# Shaping a minibinder for a DUF4174 protein

Our target is a DUF4174 domain-containing protein from Rhodobacterales.

Target sequence: MQTLDDNDPQAVFVVILREFLVARDIEMIIRDFCSDARVVLARTLDDAMAALPSGKIRAAFIQMDAKAFSDSEFSQRVASDGGRTVLVGLDVDEAVPKGWATLRFPFVEQDVSALLAKDATPGPDQGTEAG

Starting minibinder: SEEEEEDLKEMEEFMESLINLLMQYLRVFKERGSIEKYFEYRDRMLNRAVEELKEKYPDNPELVEKVVKKFREKLAKKEKEELSQ

Folding the sequences together gives this model.
Amino acid sequence: MQTLDDNDPQAVFVVILREFLVARDIEMIIRDFCSDARVVLARTLDDAMAALPSGKIRAAFIQMDAKAFSDSEFSQRVASDGGRTVLVGLDVDEAVPKGWATLRFPFVEQDVSALLAKDATPGPDQGTEAG
Amino acid sequence: SEEEEEDLKEMEEFMESLINLLMQYLRVFKERGSIEKYFEYRDRMLNRAVEELKEKYPDNPELVEKVVKKFREKLAKKEKEELSQ
Repeated sequence: MQTLDDNDPQAVFVVILREFLVARDIEMIIRDFCSDARVVLARTLDDAMAALPSGKIRAAFIQMDAKAFSDSEFSQRVASDGGRTVLVGLDVDEAVPKGWATLRFPFVEQDVSALLAKDATPGPDQGTEAG
Repeated sequence: SEEEEEDLKEMEEFMESLINLLMQYLRVFKERGSIEKYFEYRDRMLNRAVEELKEKYPDNPELVEKVVKKFREKLAKKEKEELSQ
């Protein structure tokens, strides 16, 4: 199992959102976290798939209905790469598949940073360590 | 002038789309009792939008400033109306 530090192979991050400015905001936060990240910004799954560089997807920030995304080929690629799916939106507290995370609007930079630092923390609990 | 008119139209469409998004989010944040968080988000998005306009239209900084001022005032009026209810 590879470590999560900067010595790992270059990480791929995918951001699929309807609003360009929100996607750009998340991209900048990702690059502050991991300066050599390869970030794909796309409006659709097809555009994201076509633009994927070599490497494994570490995280995907996806503004889509959970069922629609889980039925997609793209979600299978994220899972097979060992990456985390983060559903983004206004009403993302509804039931999501186990292992996925959510990013509810509005968010501050720290909300995104926490998800990136705890990318192995599945489910709705946010970074609370068990005692 | 024709180029400037086309640029202006594009800038205005961009800013109008942003205002529509922000008004949708204001309504949601108001329902959730999180209006302070809306203003933090709004300010971040407005700053990002200004940066994008300056990058896309580097030869027209005065026009960008004019459009941004117009749309900040439009947004402020819409926000005041929404919050008065």

Every structure and binding outcome here is a computed prediction, and none has been measured.

## Binder helices 1 and 2

We begin with two binder edits, L21Y/R44Y, and computed binding goes down. Each introduces a tyrosine, one in helix 1 and one in helix 2. Neither this variant nor the start can be placed reliably on the target, so we have no contacts to explain the drop. The start remains our reference, meaning the best design so far.

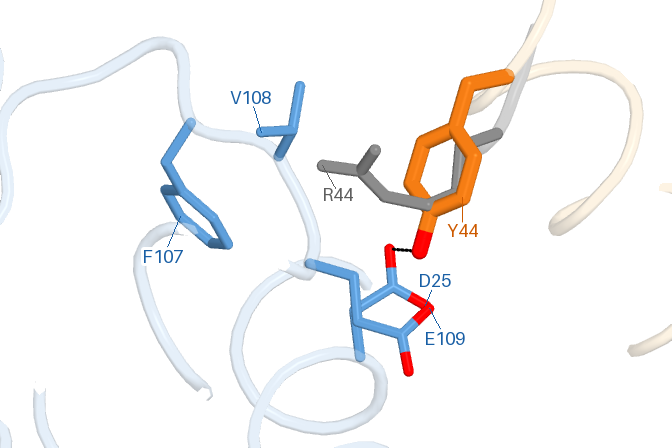
Binder edit R44Y near target D25, F107 and E109, with the old side chain gray, the new one orange and target residues blue. In every panel, a dashed line is a polar contact in that particular model; some don't hold up in repeat predictions, and the text doesn't count them.

Trial 2 is F29A, and the predicted effect is positive. The binder now takes up a well-defined position, with its new alanine in helix 1 resting against target P106. Perhaps the phenylalanine was too bulky to let the helix approach this target loop. We carry F29A forward in the new reference.

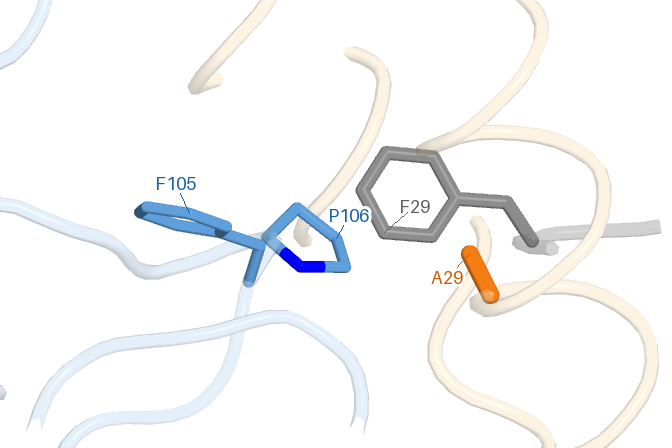
Binder edit F29A beside target F105 and P106.

With R32M, in trial 3, computed binding goes down. The arginine in helix 1 hydrogen-bonds to the backbone of target L90 and lies against target R104, despite their shared positive charge. Methionine removes that repulsion, but it only grazes R104 and its side chain cannot donate a hydrogen bond. The bond seems worth the awkward neighbour.

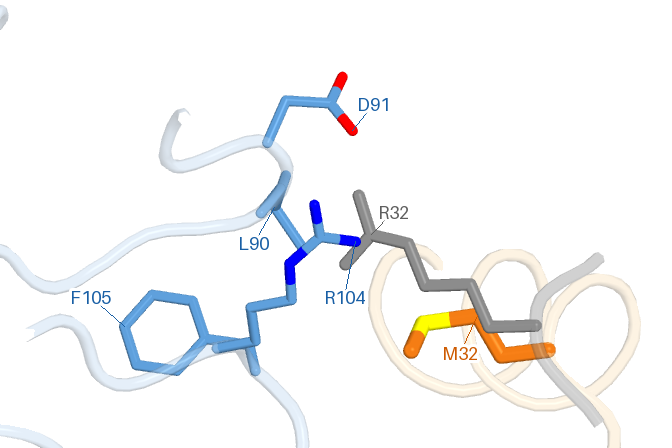
Binder edit R32M among target L90, D91, R104 and F105.

Trial 4 takes L21Y by itself, and the predicted effect is negative. Leucine and tyrosine both sit against target E19 from helix 1, so the contacts don't explain the loss. The larger, more polar ring may simply fit less well.

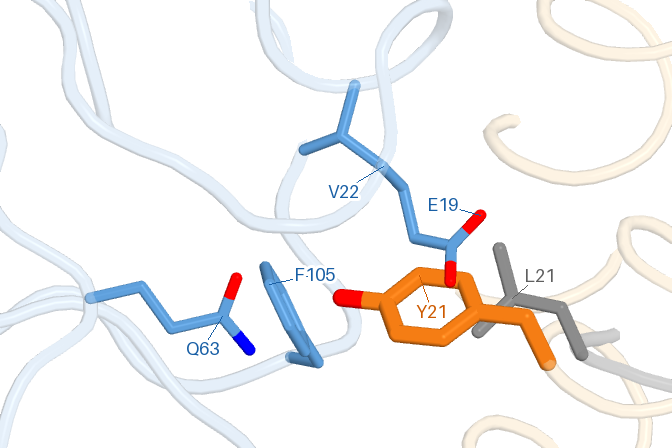
Binder edit L21Y with target E19, V22 and F105.

## Helix 2, from target P106 to target R24

Next comes Y38D, trial 5, which leaves computed binding about level. Binder Y38 only brushes target P106, while the aspartate makes fuller contact. Trading an aromatic ring for a small acid with so little consequence suggests a tolerant position. The reference keeps its tyrosine.

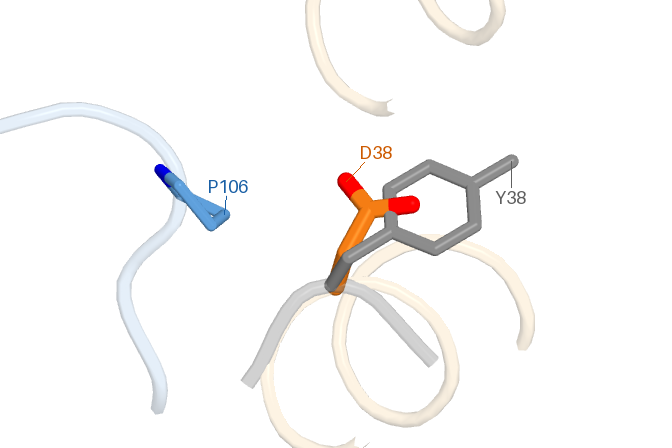
Binder edit Y38D next to target P106.

Trial 6 changes the neighbour, K37L, and the predicted effect is neutral. The lysine lies against target V108 and forms a salt bridge with target D111, whereas leucine just skims target P106 and V108. That salt bridge appears dispensable, as exposed ones often are, but the edit is not adopted.

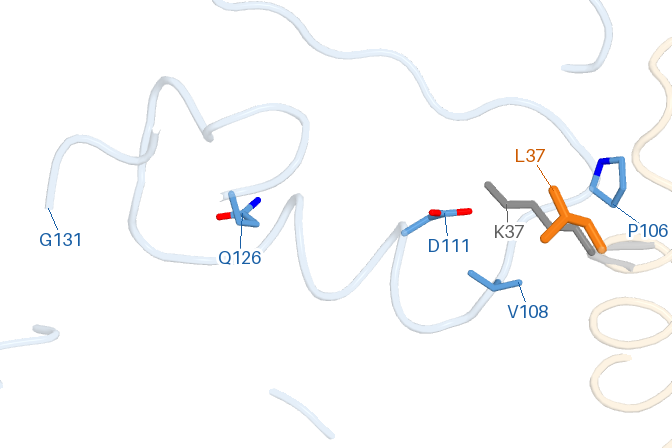
Binder edit K37L with target P106, V108 and D111.

In trial 7, M45I, computed binding holds roughly steady. The methionine touches L21, V22 and D25 on a target helix. Isoleucine, shorter and branched, keeps L21 and D25 but loses V22. A hydrophobic side chain covering most of this patch may be enough, and the reference stands.

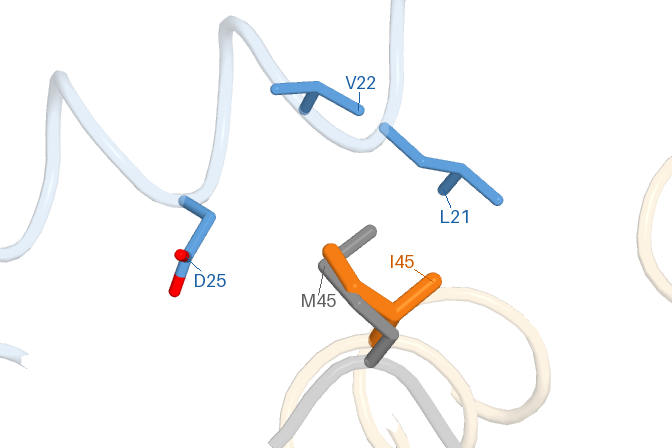
Binder edit M45I facing target L21, V22 and D25.

What about E52D? In trial 8, computed binding goes down. The glutamate rests on target F20 and L21 and forms a salt bridge with target R24. Aspartate has the same charge but is a carbon shorter, and it retains only a faint touch on target L21. In this reference, reach seems to matter.

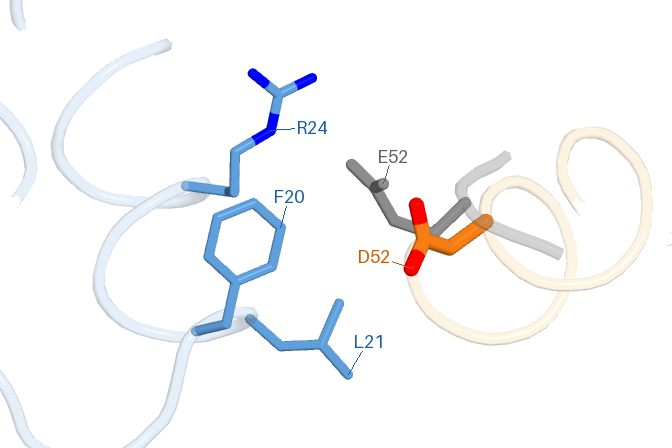
Binder edit E52D near target F20, L21 and R24.

## The patches around target L90 and D25

Trial 9 combines V28I/R48Y, and the predicted effect is strongly negative. In the reference, binder V28 meets target L90, while binder R48 lies against target D25 and M28 and pairs its charge with D25. The variant has no dependable placement on the target. Losing that salt bridge is a plausible cause, but so is extra bulk at position 28, and we cannot separate them.

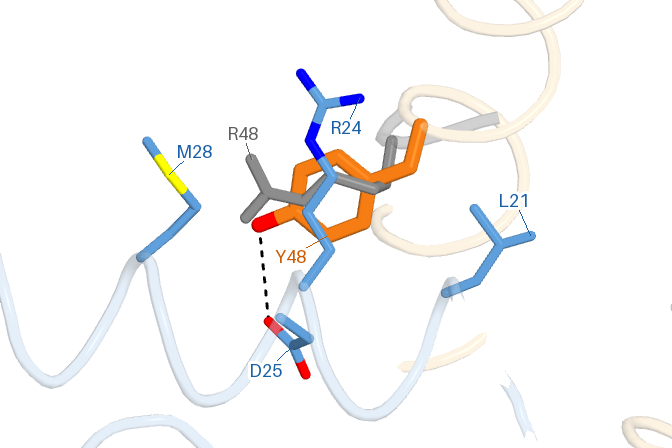
Binder edit R48Y with target L21, R24, D25 and M28.

For trial 10 we have V28A, and computed binding goes up. Where valine in helix 1 sat against target L90, alanine makes only light contact with target L90 and F105. Why would less contact help? Possibly a small side chain lets the surrounding residues settle better, as we suspected at position 29. The reference now carries V28A/F29A.

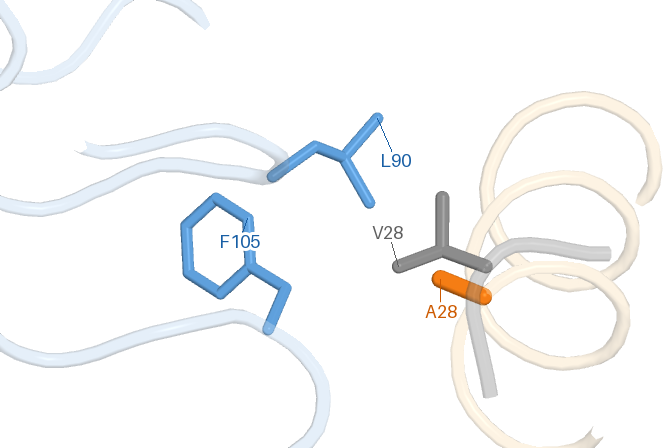
Binder edit V28A beside target L90 and F105.

Trial 11, F14L/K37P, sends computed binding down. Leucine at binder position 14 still meets target L21, as phenylalanine did. Proline at 37 gives up the salt bridge to target D111 and scarcely reaches target P106 and V108. Elsewhere, binder R32 loses a salt bridge that this reference makes to target D91, and binder R48 leaves target L21. Since K37L shed the D111 bridge harmlessly, proline's backbone constraints or the smaller residue at 14 are likelier causes.

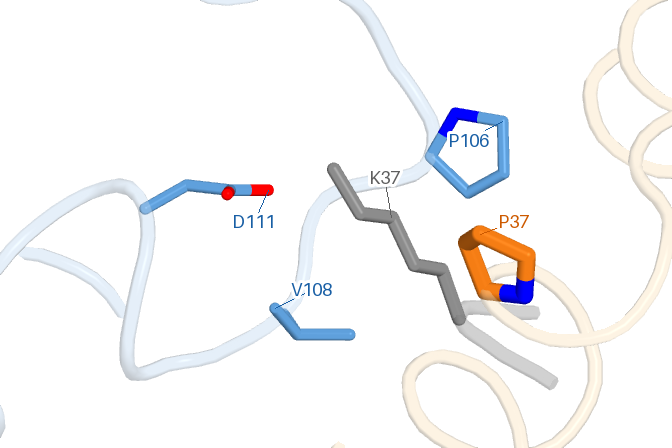
Binder edit K37P near target P106, V108 and D111.

With S17G/R48E, trial 12, computed binding goes down sharply. Glycine loses the serine's slight contact with target E19 and may loosen helix 1. At 48, the salt bridge to target D25 becomes a meeting of two negative charges, and the contacts with target L21 and M28 disappear. So do the bridges from binder R32 to target D91 and binder E55 to target R24. Charge repulsion is a natural explanation, though neither edit is tested alone.

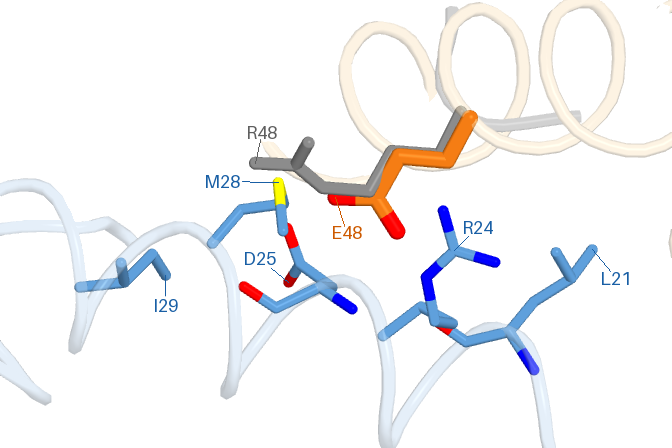
Binder edit R48E facing target L21, R24, D25 and M28.

## The stretch from target E19 to D25

Trial 13 is L21H, and its predicted effect is large and negative. The histidine still lies against target E19, but binder Y25, a helical turn away, loses contact with target P106. Both tyrosine and histidine have now fared worse than leucine here. We might infer that this aliphatic side chain helps seat helix 1 in a way that polar rings cannot.

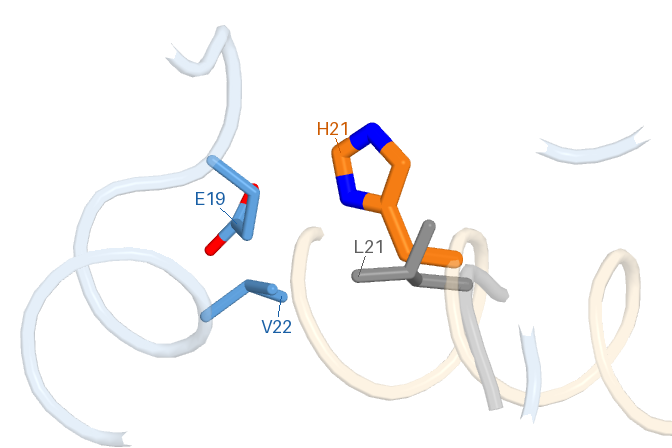
Binder edit L21H with target E19 and V22.

In trial 14, Y38I/M45K, computed binding goes far down. Binder Y38 had brushed target P106, and M45 had covered target L21, V22 and D25; now no reliable complex emerges. Position 38 tolerated aspartate earlier, so suspicion falls on putting lysine's charge against leucine and valine, even with D25 nearby. The paired edits leave that unproven.

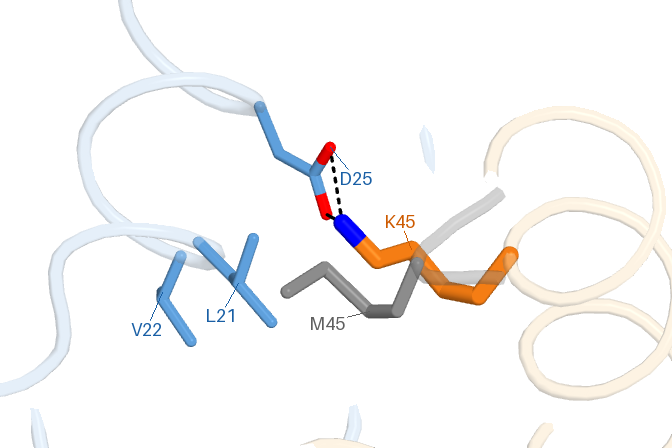
Binder edit M45K beside target L21, V22 and D25.

## The target loops at L90 and F105 to V108

Trial 15 tries R32L, and the predicted effect is negative. In this reference the arginine hydrogen-bonds to the backbones of target L90 and F105 and forms a salt bridge with target D91. Leucine offers only contact with target R104. Binder Y25 also slips off target P106, and binder R48 off target L21. Together with R32M, this suggests that hydrophobic contact cannot replace the arginine's polar anchoring.

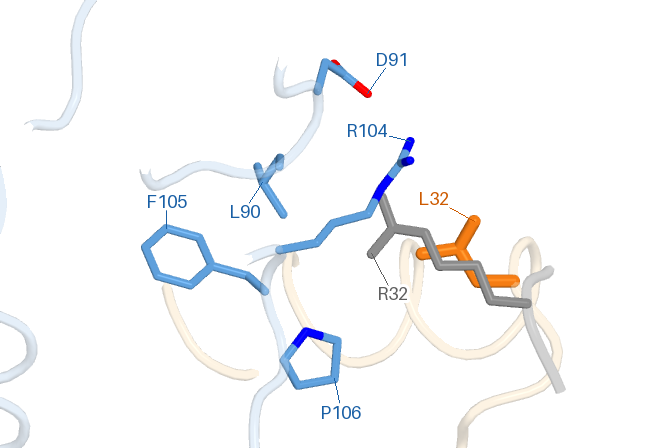
Binder edit R32L among target L90, D91, R104 and F105.

Trial 16 pairs Y25V/K37T, and computed binding goes up by a wide margin. Valine in helix 1 keeps the tyrosine's partners, target L90, F105 and P106. Threonine in helix 2 exchanges target V108 and D111 for P106 and F107.

The changes spread along helix 2: binder Y41 gains contact with target F105, binder R44 reaches target E109, and binder R48 forms a salt bridge with that same glutamate. Binder R32 does lose its bridge to target D91. The smaller side chains may let the target loop nestle closer to both helices, though we cannot credit either edit alone. Both join the reference.

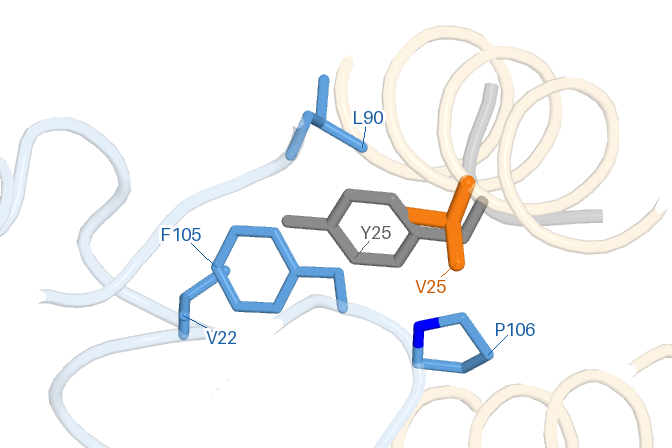
Binder edit Y25V with target V22, L90, F105 and P106.

## A binder loop and the interface edges

With N60E, trial 17, computed binding is essentially unchanged. This residue sits in a binder loop, and neither asparagine nor glutamate makes lasting contact with the target. The added charge presumably has nothing to act on, and we leave it out.

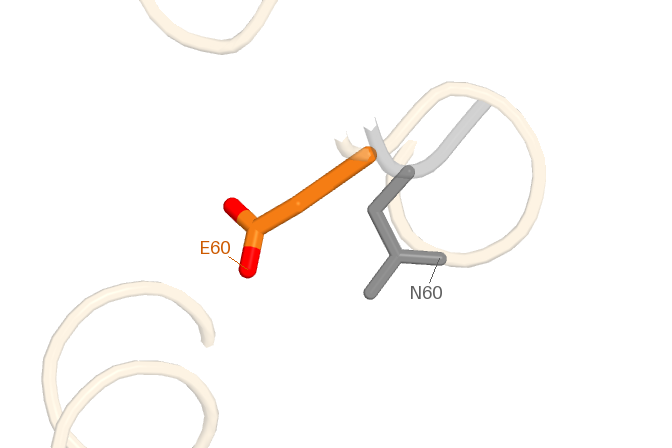
Binder edit N60E, with no target residue near enough to draw.

Trial 18 is E52N, and the predicted effect is about neutral. The glutamate in helix 2 rests on target F20, while asparagine only grazes target F20 and L21, and binder R48 loses its bridge to target E109. Why did shortening this residue cost us in trial 8? There E52 had a salt bridge to target R24, which it lacks in the present reference, so there may be less to lose. E52 stays.

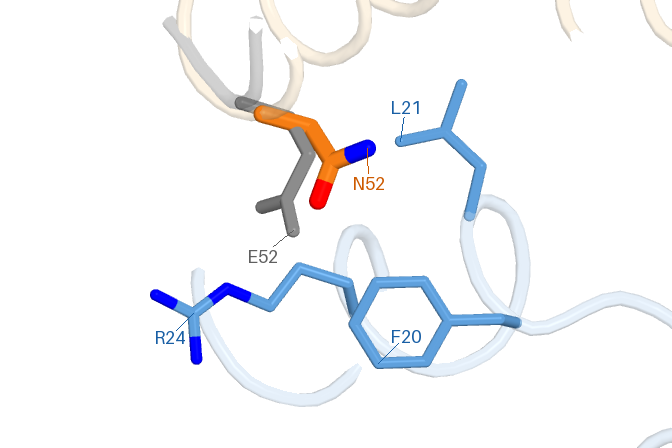
Binder edit E52N near target F20, L21 and R24.

For Q24E, trial 19, computed binding stays much the same. The glutamine in helix 1 lies against target L90, and glutamate touches it more lightly, while binder E52 gains contact with target R24. These shifts may offset each other, or neither may matter much. The reference is unchanged.

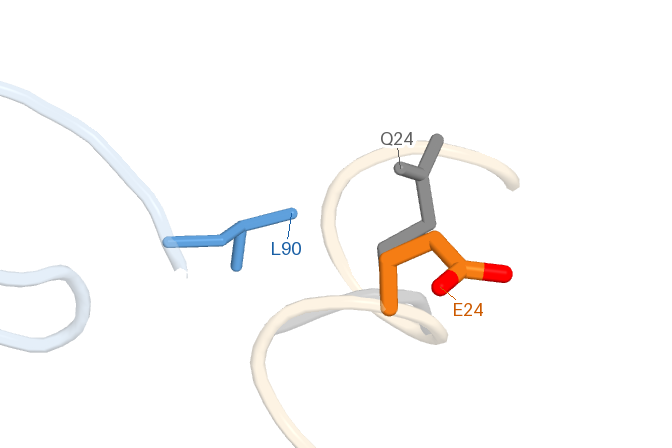
Binder edit Q24E beside target L90.

## What this target wants at the interface

The best design is the one from trial 16, carrying Y25V/V28A/F29A/K37T. Its computed binding is far above that of the start, and its interface is predicted with confidence.

Final sequence: SEEEEEDLKEMEEFMESLINLLMQVLRAAKERGSIETYFEYRDRMLNRAVEELKEKYPDNPELVEKVVKKFREKLAKKEKEELSQ

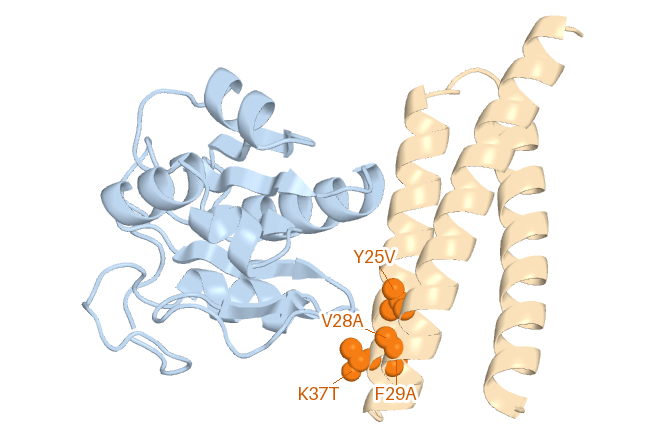
The whole final complex, with the target pale blue, the binder pale orange and side chains that differ from the start as orange spheres.

So what do the predictions favor? Around target L90 and F105 to F107, they favor compact binder side chains: alanine at 28 and 29, and valine at 25 together with threonine at 37. Binder Y41, never edited, lies along target F105, P106 and F107. Position 32 does best as arginine, which hydrogen-bonds to the target backbone.

On the target helix, they favor hydrophobic cover beside positive charge. Binder F14, L18 and M45 gather around target L21, with isoleucine tolerated at 45. Binder R44 and R48 both pair with target D25 and reach target E109, although neither was edited alone. Binder position 21 does best as leucine, and glutamate remains a reasonable choice at 52. Positions 24, 38 and 60 each accept an acid without a predicted gain.

The predictions argue against bulk at binder position 29, polar rings at 21, hydrophobic replacements at 32, and shortening E52 when it bridges to target R24. Less certainly, since the evidence comes from paired edits, they also argue against proline at 37, lysine at 45 and giving up the positive charge at 48.